Mutating an antibody Fv against a Pol polyprotein target

The target is the retrovirus-related Pol polyprotein from transposon TNT 1-94-like beta-barrel domain-containing protein of Paniceae, possibly a single domain of it.

Target sequence: MKRSDPNSCVAERDTIEEEKRSGEWYVATGAAHHATWKRDLFSNLVDVENDGLCVHAADGTPMPVCGRGDVVTDDVVLPDVYYVPRLCTNLVSVGQLAGLDYCVGFGRGACVISSAAGTVVGRAHARGDGLYEVDFLRVPLGMP

Starting Fv, with heavy (HC) and light (LC) chains each numbered sequentially: VH: EVQLVESGGGLVQPGGSLRLSCAASGLTFDGKIMRWVRQAPGKGLEWVSLIYADGSTDYADSVKGRFIISRHNSKNILYLQMNSLRAEDTAVYFCARKLSKGSAEVWGQGTAVTVSA VL: DIQLTQSPSFLSASVGDRVTITCRASQGVYLALAWYQQKPGRAPKLLIYAASKLQSGVPSRFSGSGSGTVFTLTISSLQPEDFATYYCQQYWPPGYTFGQGTKLEIK

The predicted pose of the binder on its target:
């Protein structure tokens, strides 16, 4: 049996918990920062412990940020993402994208993410539950 | 079973127009990226165009301004309107559902287009 | 559009050989690179996506490596069914270009 310590950044998962987690990315207007529970998505993860930084679940429960770095997959490339092992899903922050001068537009069941030049760099679709699941999102690392 | 079937190919004169169709069967249309890829006789694969679920599009430089990709959502049919055709547009045209998470990549068998005086 | 250049364009090899095909991109595409196999008169078949991930149903003798601008496809022990043309394809927006192809022939 695995247990988690509220102050620990060591991820402890059992098989049932992993099966309930989503490997998908969702666009979240309420998320202050990009975050993922999957450590293996990072190209350059730096562990951070005991800095007190947390993200909050919808019920207000604090979840420690255990690292940060860039995420690189074939569908998702994102700079400056929090490693949050207690998350049940992966989150794209609209605010963080807007801070890099990307435009995030919602309408007709789609979310389109565009660079300042108008190039589409990402897209998400509305699910039946109202969440926007990312189809792809590719933000160049080392943004000039 | 998921299938894509292209149709509408044929012989056309330079400067002419042709509309290709690609019908999907055996799936619920899930808003994935659909694309056209072509292959000239004895040549390699060349991407042509793609369309997202919301109708936004992208084109290869070689066809920009001449070809129009579109989709009929309720019929699960993808179209390629080809205008101002040139001899170099002669190819077999494939439609494909692009690989994405949760979805396998699917290709049709192609439809032949010949542009000849 | 991002240009992809494959080398070699032609490769002659024998059953049991190890072969490597290289794909070079004109700009970085991170891991957004796929490898396809195509036999005459047939649609392409996806082998590798995300630079190194093996598509379901593809034999483990196929492998991919690389990131950024230089990628390789390796076939560790050629089988008779592997003689085909191989293409790399990038899927970093904008554009979704293919390499010019590598024809792998029996020696």
């Amino acid at each position: 049996m695995k247990r988690s310590d509220p102050n620990s950044c060591v991820a402890e998962r059992d098989t049932i918990e992993e099966e309930k987690r989503s490997g998908e990315w969702y666009v979240a207007t309420g998320a202050a920062h990009h975050a993922t529970w999957k450590r293996d998505l990072f190209s350059n993860l730096v562990d951070v412990e005991n800095d007190g930084l947390c993200v909050h679940a919808a019920d207000g429960t604090p979840m420690p940020v255990c690292g940060r770095g860039d995420v690189v997959t074939d569908d998702v490339v994102l700079p400056d993402v929090y490693y949050v092992p207690r998350l049940c899903t992966n989150l794209v922050s609209v605010g963080q994208l807007a801070g890099l001068d990307y435009c995030v537009g919602f309408g007709r069941g789609a979310c389109v993410i565009s660079s300042a030049a108008g190039t589409v760099v990402g897209r998400a679709h509305a699910r039946g539950d109202g969440l926007y699941e990312v189809d792809f999102l590719r933000v160049p690392l080392g943004m000039p | 079973e998921v299938q894509l079937v292209e149709s509408g190919g044929g012989l056309v004169q330079p400067g002419g127009s042709l509309r290709l169709s690609c019908a999907a069967s055996g799936l619920t249309f899930d808003g994935k990226i659909m694309r056209w890829v072509r292959q000239a006789p004895g040549k390699g694969l060349e991407w042509v165009s793609l369309i997202y679920a919301d109708g936004s599009t992208d084109y290869a430089d070689s066809v920009k301004g001449r070809f129009i990709i579109s989709r009929h959502n309720s019929k699960n049919i993808l179209y390629l309107q080809m205008n101002s055709l040139r001899a170099e547009d002669t190819a077999v045209y494939f439609c494909a559902r692009k690989l994405s998470k949760g979805s396998a990549e699917v290709w049709g068998q192609g439809t032949a287009v010949t542009v000849s005086a | 559009d991002i240009q992809l250049t494959q080398s070699p364009s032609f490769l002659s090899a024998s059953v049991g050989d190890r072969v490597t095909i290289t794909c070079r991109a004109s700009q970085g595409v991170y891991l957004a690179l796929a490898w396809y196999q195509q036999k005459p008169g047939r649609a392409p078949k996806l082998l590798i996506y995300a630079a190194s991930k093996l598509q379901s149903g593809v034999p483990s003798r196929f492998s991919g490596s690389g990131s950024g601008t230089v990628f390789t496809l390796t076939i560790s022990s050629l089988q008779p069914e592997d003689f085909a043309t191989y293409y790399c394809q990038q899927y970093w927006p904008p554009g979704y270009t293919f390499g010019q192809g590598t024809k792998l022939e029996i020696k």

All structures, and all verdicts on whether a mutation helps, harms or spares binding, are computed rather than measured.

HC Y52 rests against target R123 and F136, while LC Y30 touches target L141 and hydrogen-bonds to its backbone. What do HC Y52V and LC Y30F do together? Predicted binding is greatly reduced, and no reliable complex emerges. Valine probably cannot replace the ring's packing, and phenylalanine lacks the hydrogen-bonding hydroxyl, so either could be responsible.

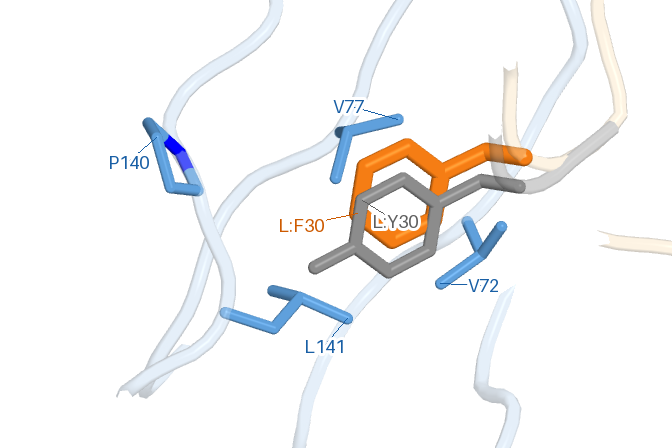
LC Y30F near target V72, V77, P140 and L141, with the old side chain gray, the new one orange and target residues blue. Each close-up shows one of several predicted models, with close polar atoms joined by dashes; only those that persist from model to model count as bonds in the text.

HC D30 and S100 make no lasting target contact, whereas LC P93 lies against target F136 and R138. How does a candidate with HC D30E, HC S100G and LC P93L fare? It scores above the start and becomes the template for further mutations. None of the new residues holds a contact, but LC W92 gains a backbone hydrogen bond to target R138. Removing the neighboring proline may let the loop adjust.

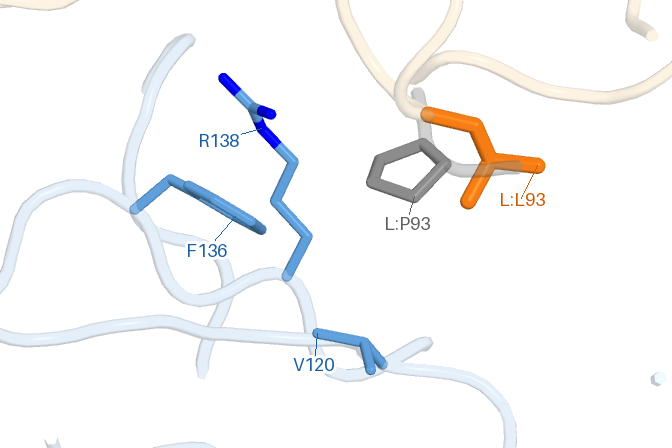
LC P93L with target V120, F136 and R138.

HC K101 forms salt bridges with target E24 and E133 and hydrogen-bonds to the target V134 backbone. LC W92 covers target V77, R138 and P140. What follows from HC K101H with LC W92I? The candidate scores far below the template and cannot be placed with confidence. Histidine is mostly uncharged and isoleucine is much smaller than tryptophan, so both charge pairing and packing may suffer.

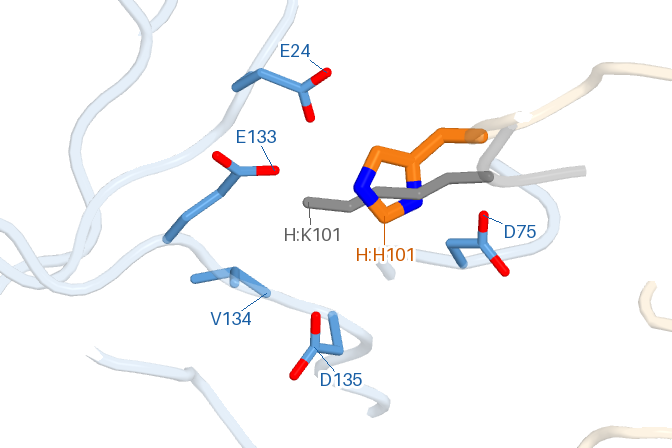
HC K101H overlaid on the template's pose, with target E24, D75, E133, V134 and D135.

LC Y30 sits among target V72, V77, P140 and L141, and LC L31 meets target V72 and T73. What is the effect of LC Y30F plus L31F? Predicted binding is sharply reduced, leaving the binding mode uncertain. The hydroxyl is again missing, and a rigid ring at LC 31 might crowd the target.

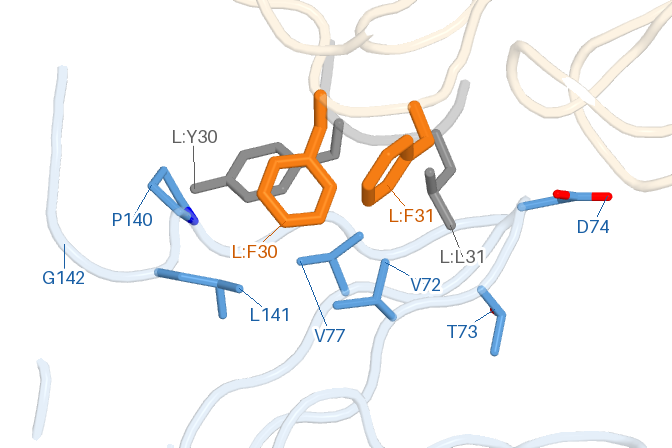
LC Y30F and L31F with target V72, T73, V77, P140 and L141.

HC D54 touches target A110 and forms a salt bridge with target R123, while LC Y96 only grazes target R138. Where do HC D54Q and LC Y96R leave the design? It scores far below the template, with no dependable structure. Plausibly, glutamine gives up the attraction to target R123, while the new arginine repels target R138.

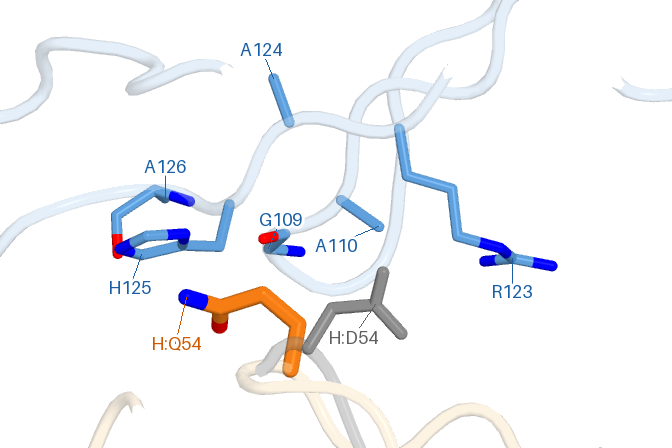
HC D54Q overlaid on the template's pose, with target A110, R123 and H125.

What if LC L31T and W92L replace the leucine against target V72 and T73 and the tryptophan against target V77, R138 and P140? Predicted binding is much reduced, and the contacts cannot be read reliably. Both mutations remove nonpolar surface. Together with the W92I candidate, this suggests that LC 92 needs a broad ring, although neither replacement is tested alone.

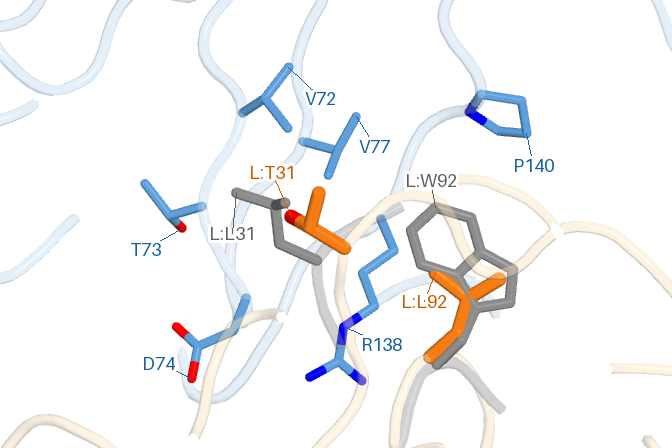
LC W92L and L31T overlaid on the template's pose, with target V72, T73, V77, R138 and P140.

HC K101 pairs with target E24 and E133, LC Y30 hydrogen-bonds to target L141, and LC Y91 hydrogen-bonds to target D74. How do HC K101R, LC Y30F and LC Y91F perform? The combination scores far below the template and yields no convincing complex. Charge and rings survive, so the likely causes are the missing hydroxyls or arginine's bulkier tip.

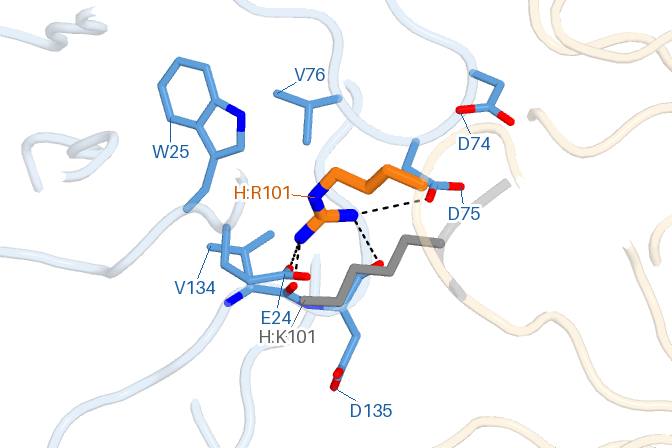
HC K101R with target E24, D74, D75, V134 and D135.

HC S56 hydrogen-bonds to target R123, as LC Y30 does to the target L141 backbone. What happens with HC S56K and LC Y30F? Predicted binding is heavily reduced, and the pose is unresolved. Lysine may repel target R123, but Y30F is also suspect, since every candidate carrying it fares badly.

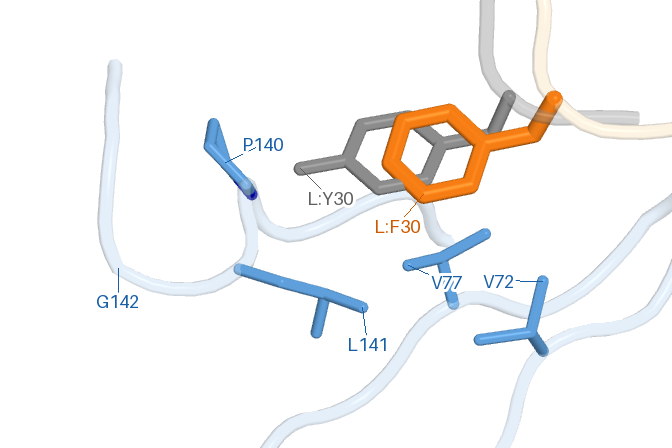
LC Y30F with target V72, V77, P140, L141 and G142.

In CDR-H2, HC A53 touches target H125, close to the bond between HC S56 and target R123. What comes of HC A53P with S56G? Predicted binding is improved, and both mutations enter the template. HC P53 reaches target D135 as well as H125, HC G56 only brushes target R123, and LC L93 picks up target T119. The serine's bond appears dispensable here, perhaps because proline adds packing and glycine eases the turn.

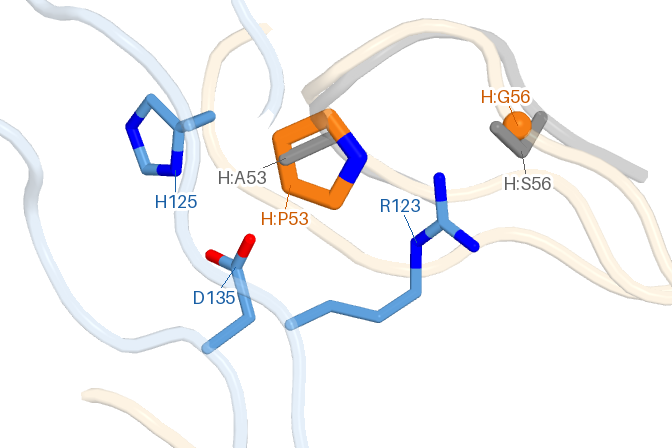
HC A53P and S56G with target R123, H125 and D135.

HC G100 skims target D75, and LC Y30 contacts target P140 and L141, still bonding to the latter's backbone. How does HC G100K with LC Y30E compare? Predicted binding is essentially unchanged, so the template stays. LC E30 keeps a hydrogen bond to that backbone, while HC K100 finds no steady partner. HC S103 gains a hydrogen bond to target D74 and LC L93 meets target V121, but HC K101 loses target E24 and LC L31 loses target V72. Hydrogen bonding may therefore matter more than the ring at LC 30.

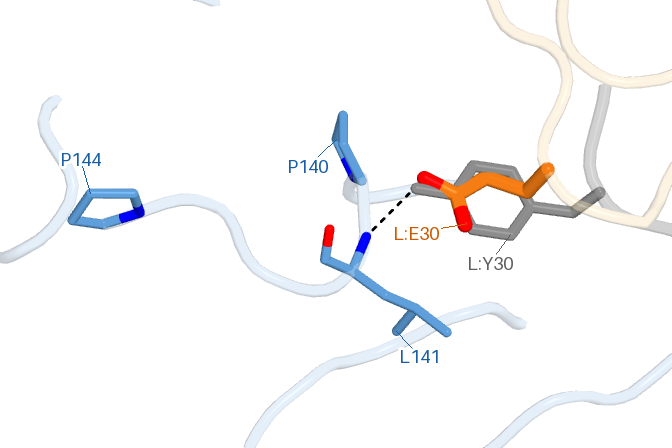
LC Y30E with target P140, L141 and P144.

HC G56, HC G100 and LC Y96 make only glancing contact with target R123, D75 and R138, respectively. What do HC G56A, HC G100T and LC Y96F produce? This candidate scores far below the template. The alanine still brushes target R123, the other two hold no contact, and LC L93 leaves target T119. These small shifts do not explain so large a drop.

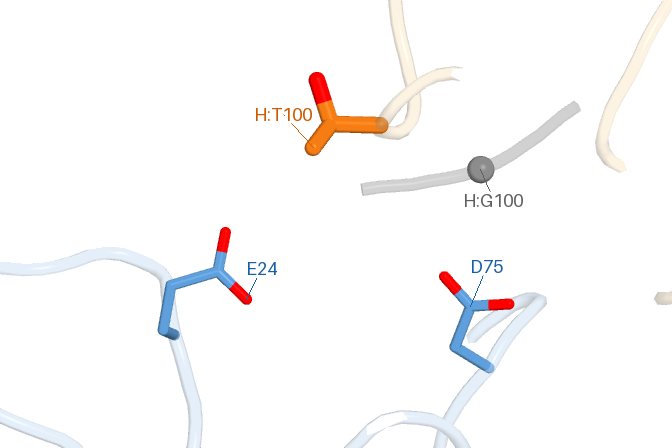
HC G100T with target E24 and D75.

In CDR-L1, LC L31 now touches target V72, and LC A32 just reaches target R138. What results from LC L31I plus A32V? The pair improves predicted binding and is carried forward. LC I31 contacts target V72 and T73, and LC V32 fits against target D74 and R138, although LC W92 loses target P140 and LC L93 loses target T119. The beta-branched side chains probably fill this space more snugly.

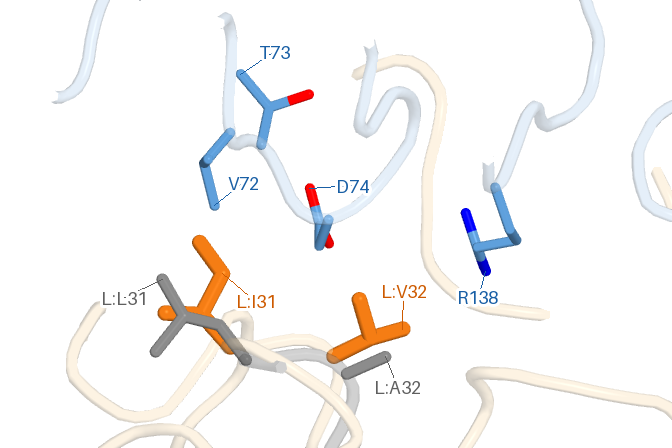
LC L31I and A32V with target V72, T73, D74 and R138.

HC G31 lightly touches target H125, and the framework residue LC Y49 grazes target D74. Where does HC G31R with LC Y49G land? It scores about level with the template and is not kept. HC R31 lies against target H125 and R127, LC G49 has no steady contact, and HC K98 is no longer near the like-charged target R138. Repulsion from target R127 may cancel the added packing.

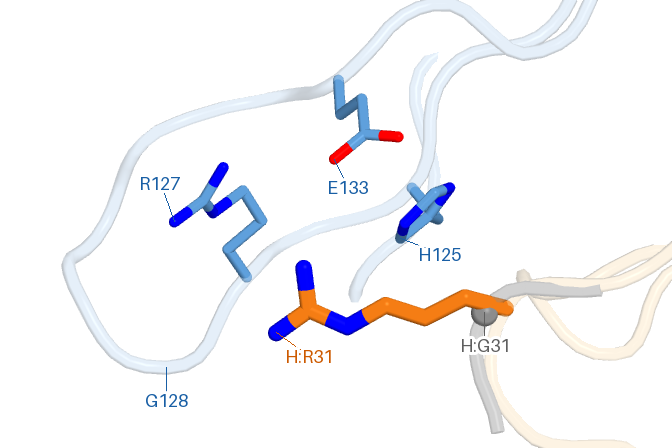
HC G31R with target H125, R127, G128 and E133.

Neither LC V29 nor LC G95 holds a contact with the target. What do LC V29I and G95P do? Predicted binding is improved, making this candidate the template. Both positions remain without steady contacts. HC K98 no longer sits near target R138, and HC K101 loses a backbone hydrogen bond to target D75. Direct contacts do not explain the gain, though firmer loops or less charge repulsion might.

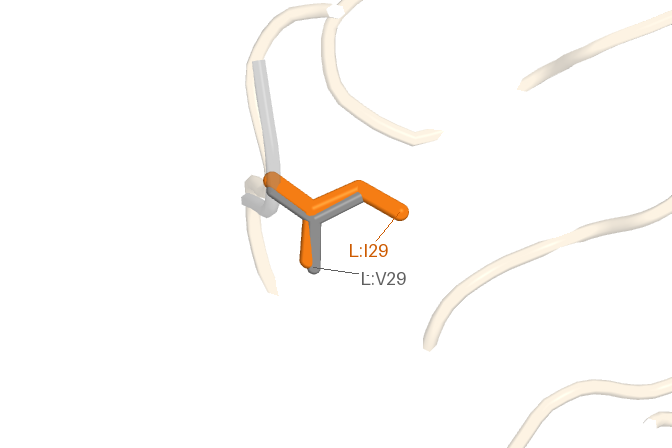
LC V29I, with no target residue near enough to be drawn.

HC D54 touches target A110 and H125 and pairs with target R123, but lies near the acidic target D135. HC G56 skims target R123. What is the result of HC D54E with G56N? Predicted binding is about unchanged, and the template stands. HC E54 keeps the same neighbors and salt bridge and adds target G109, while HC N56 rests on target R123. HC I33 meets target D135 and HC K101 regains its bond to target D75, but HC K98 is again near target R138. Either acid seems to serve, and the renewed repulsion may offset the extra contacts.

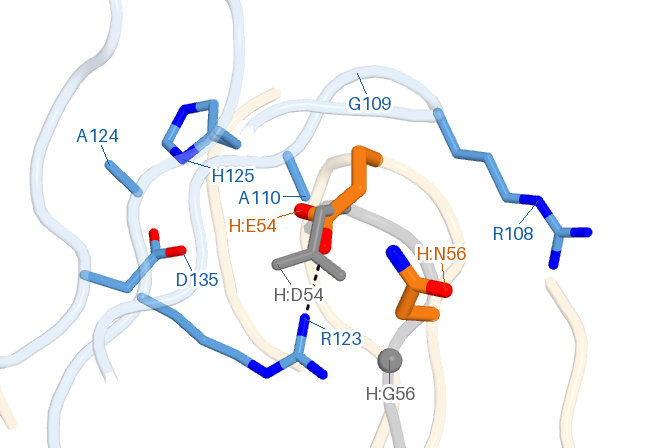
HC D54E and G56N with target G109, A110, R123, H125 and D135.

The best design carries HC D30E, A53P, S56G and S100G with LC V29I, L31I, A32V, P93L and G95P. Its predicted binding is greatly improved over the start, and its interface is modelled with confidence.

Final sequence: VH: EVQLVESGGGLVQPGGSLRLSCAASGLTFEGKIMRWVRQAPGKGLEWVSLIYPDGGTDYADSVKGRFIISRHNSKNILYLQMNSLRAEDTAVYFCARKLGKGSAEVWGQGTAVTVSA VL: DIQLTQSPSFLSASVGDRVTITCRASQGIYIVLAWYQQKPGRAPKLLIYAASKLQSGVPSRFSGSGSGTVFTLTISSLQPEDFATYYCQQYWLPPYTFGQGTKLEIK

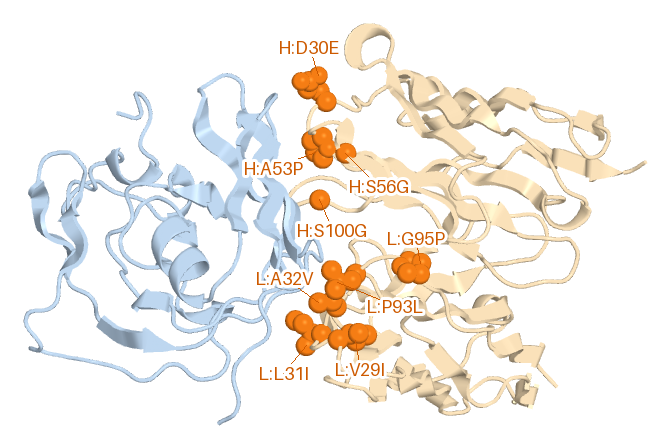
The whole final complex, with the target pale blue, the binder pale orange and side chains that differ from the start as orange spheres.

On the heavy chain, the predictions favor an aromatic residue at HC 52 against target R123 and F136, proline at HC 53 against target H125, an acid at HC 54 for target R123, and lysine at HC 101 for target E24. On the light chain, they favor a side chain at LC 30 that can hydrogen-bond to the target L141 backbone, and branched nonpolar residues at LC 31 and 32 along target V72 to D74. They also favor tyrosine at LC 91 for target D74 and tryptophan at LC 92 over target V77 and R138, with both making backbone hydrogen bonds to target R138.

The predictions argue against swapping the light chain's interface tyrosines for phenylalanine, shrinking the aromatics at HC 52 and LC 92, neutralizing the salt bridges, or adding positive charge beside target R123 and R138. Because every candidate combines mutations, each of these preferences remains an inference.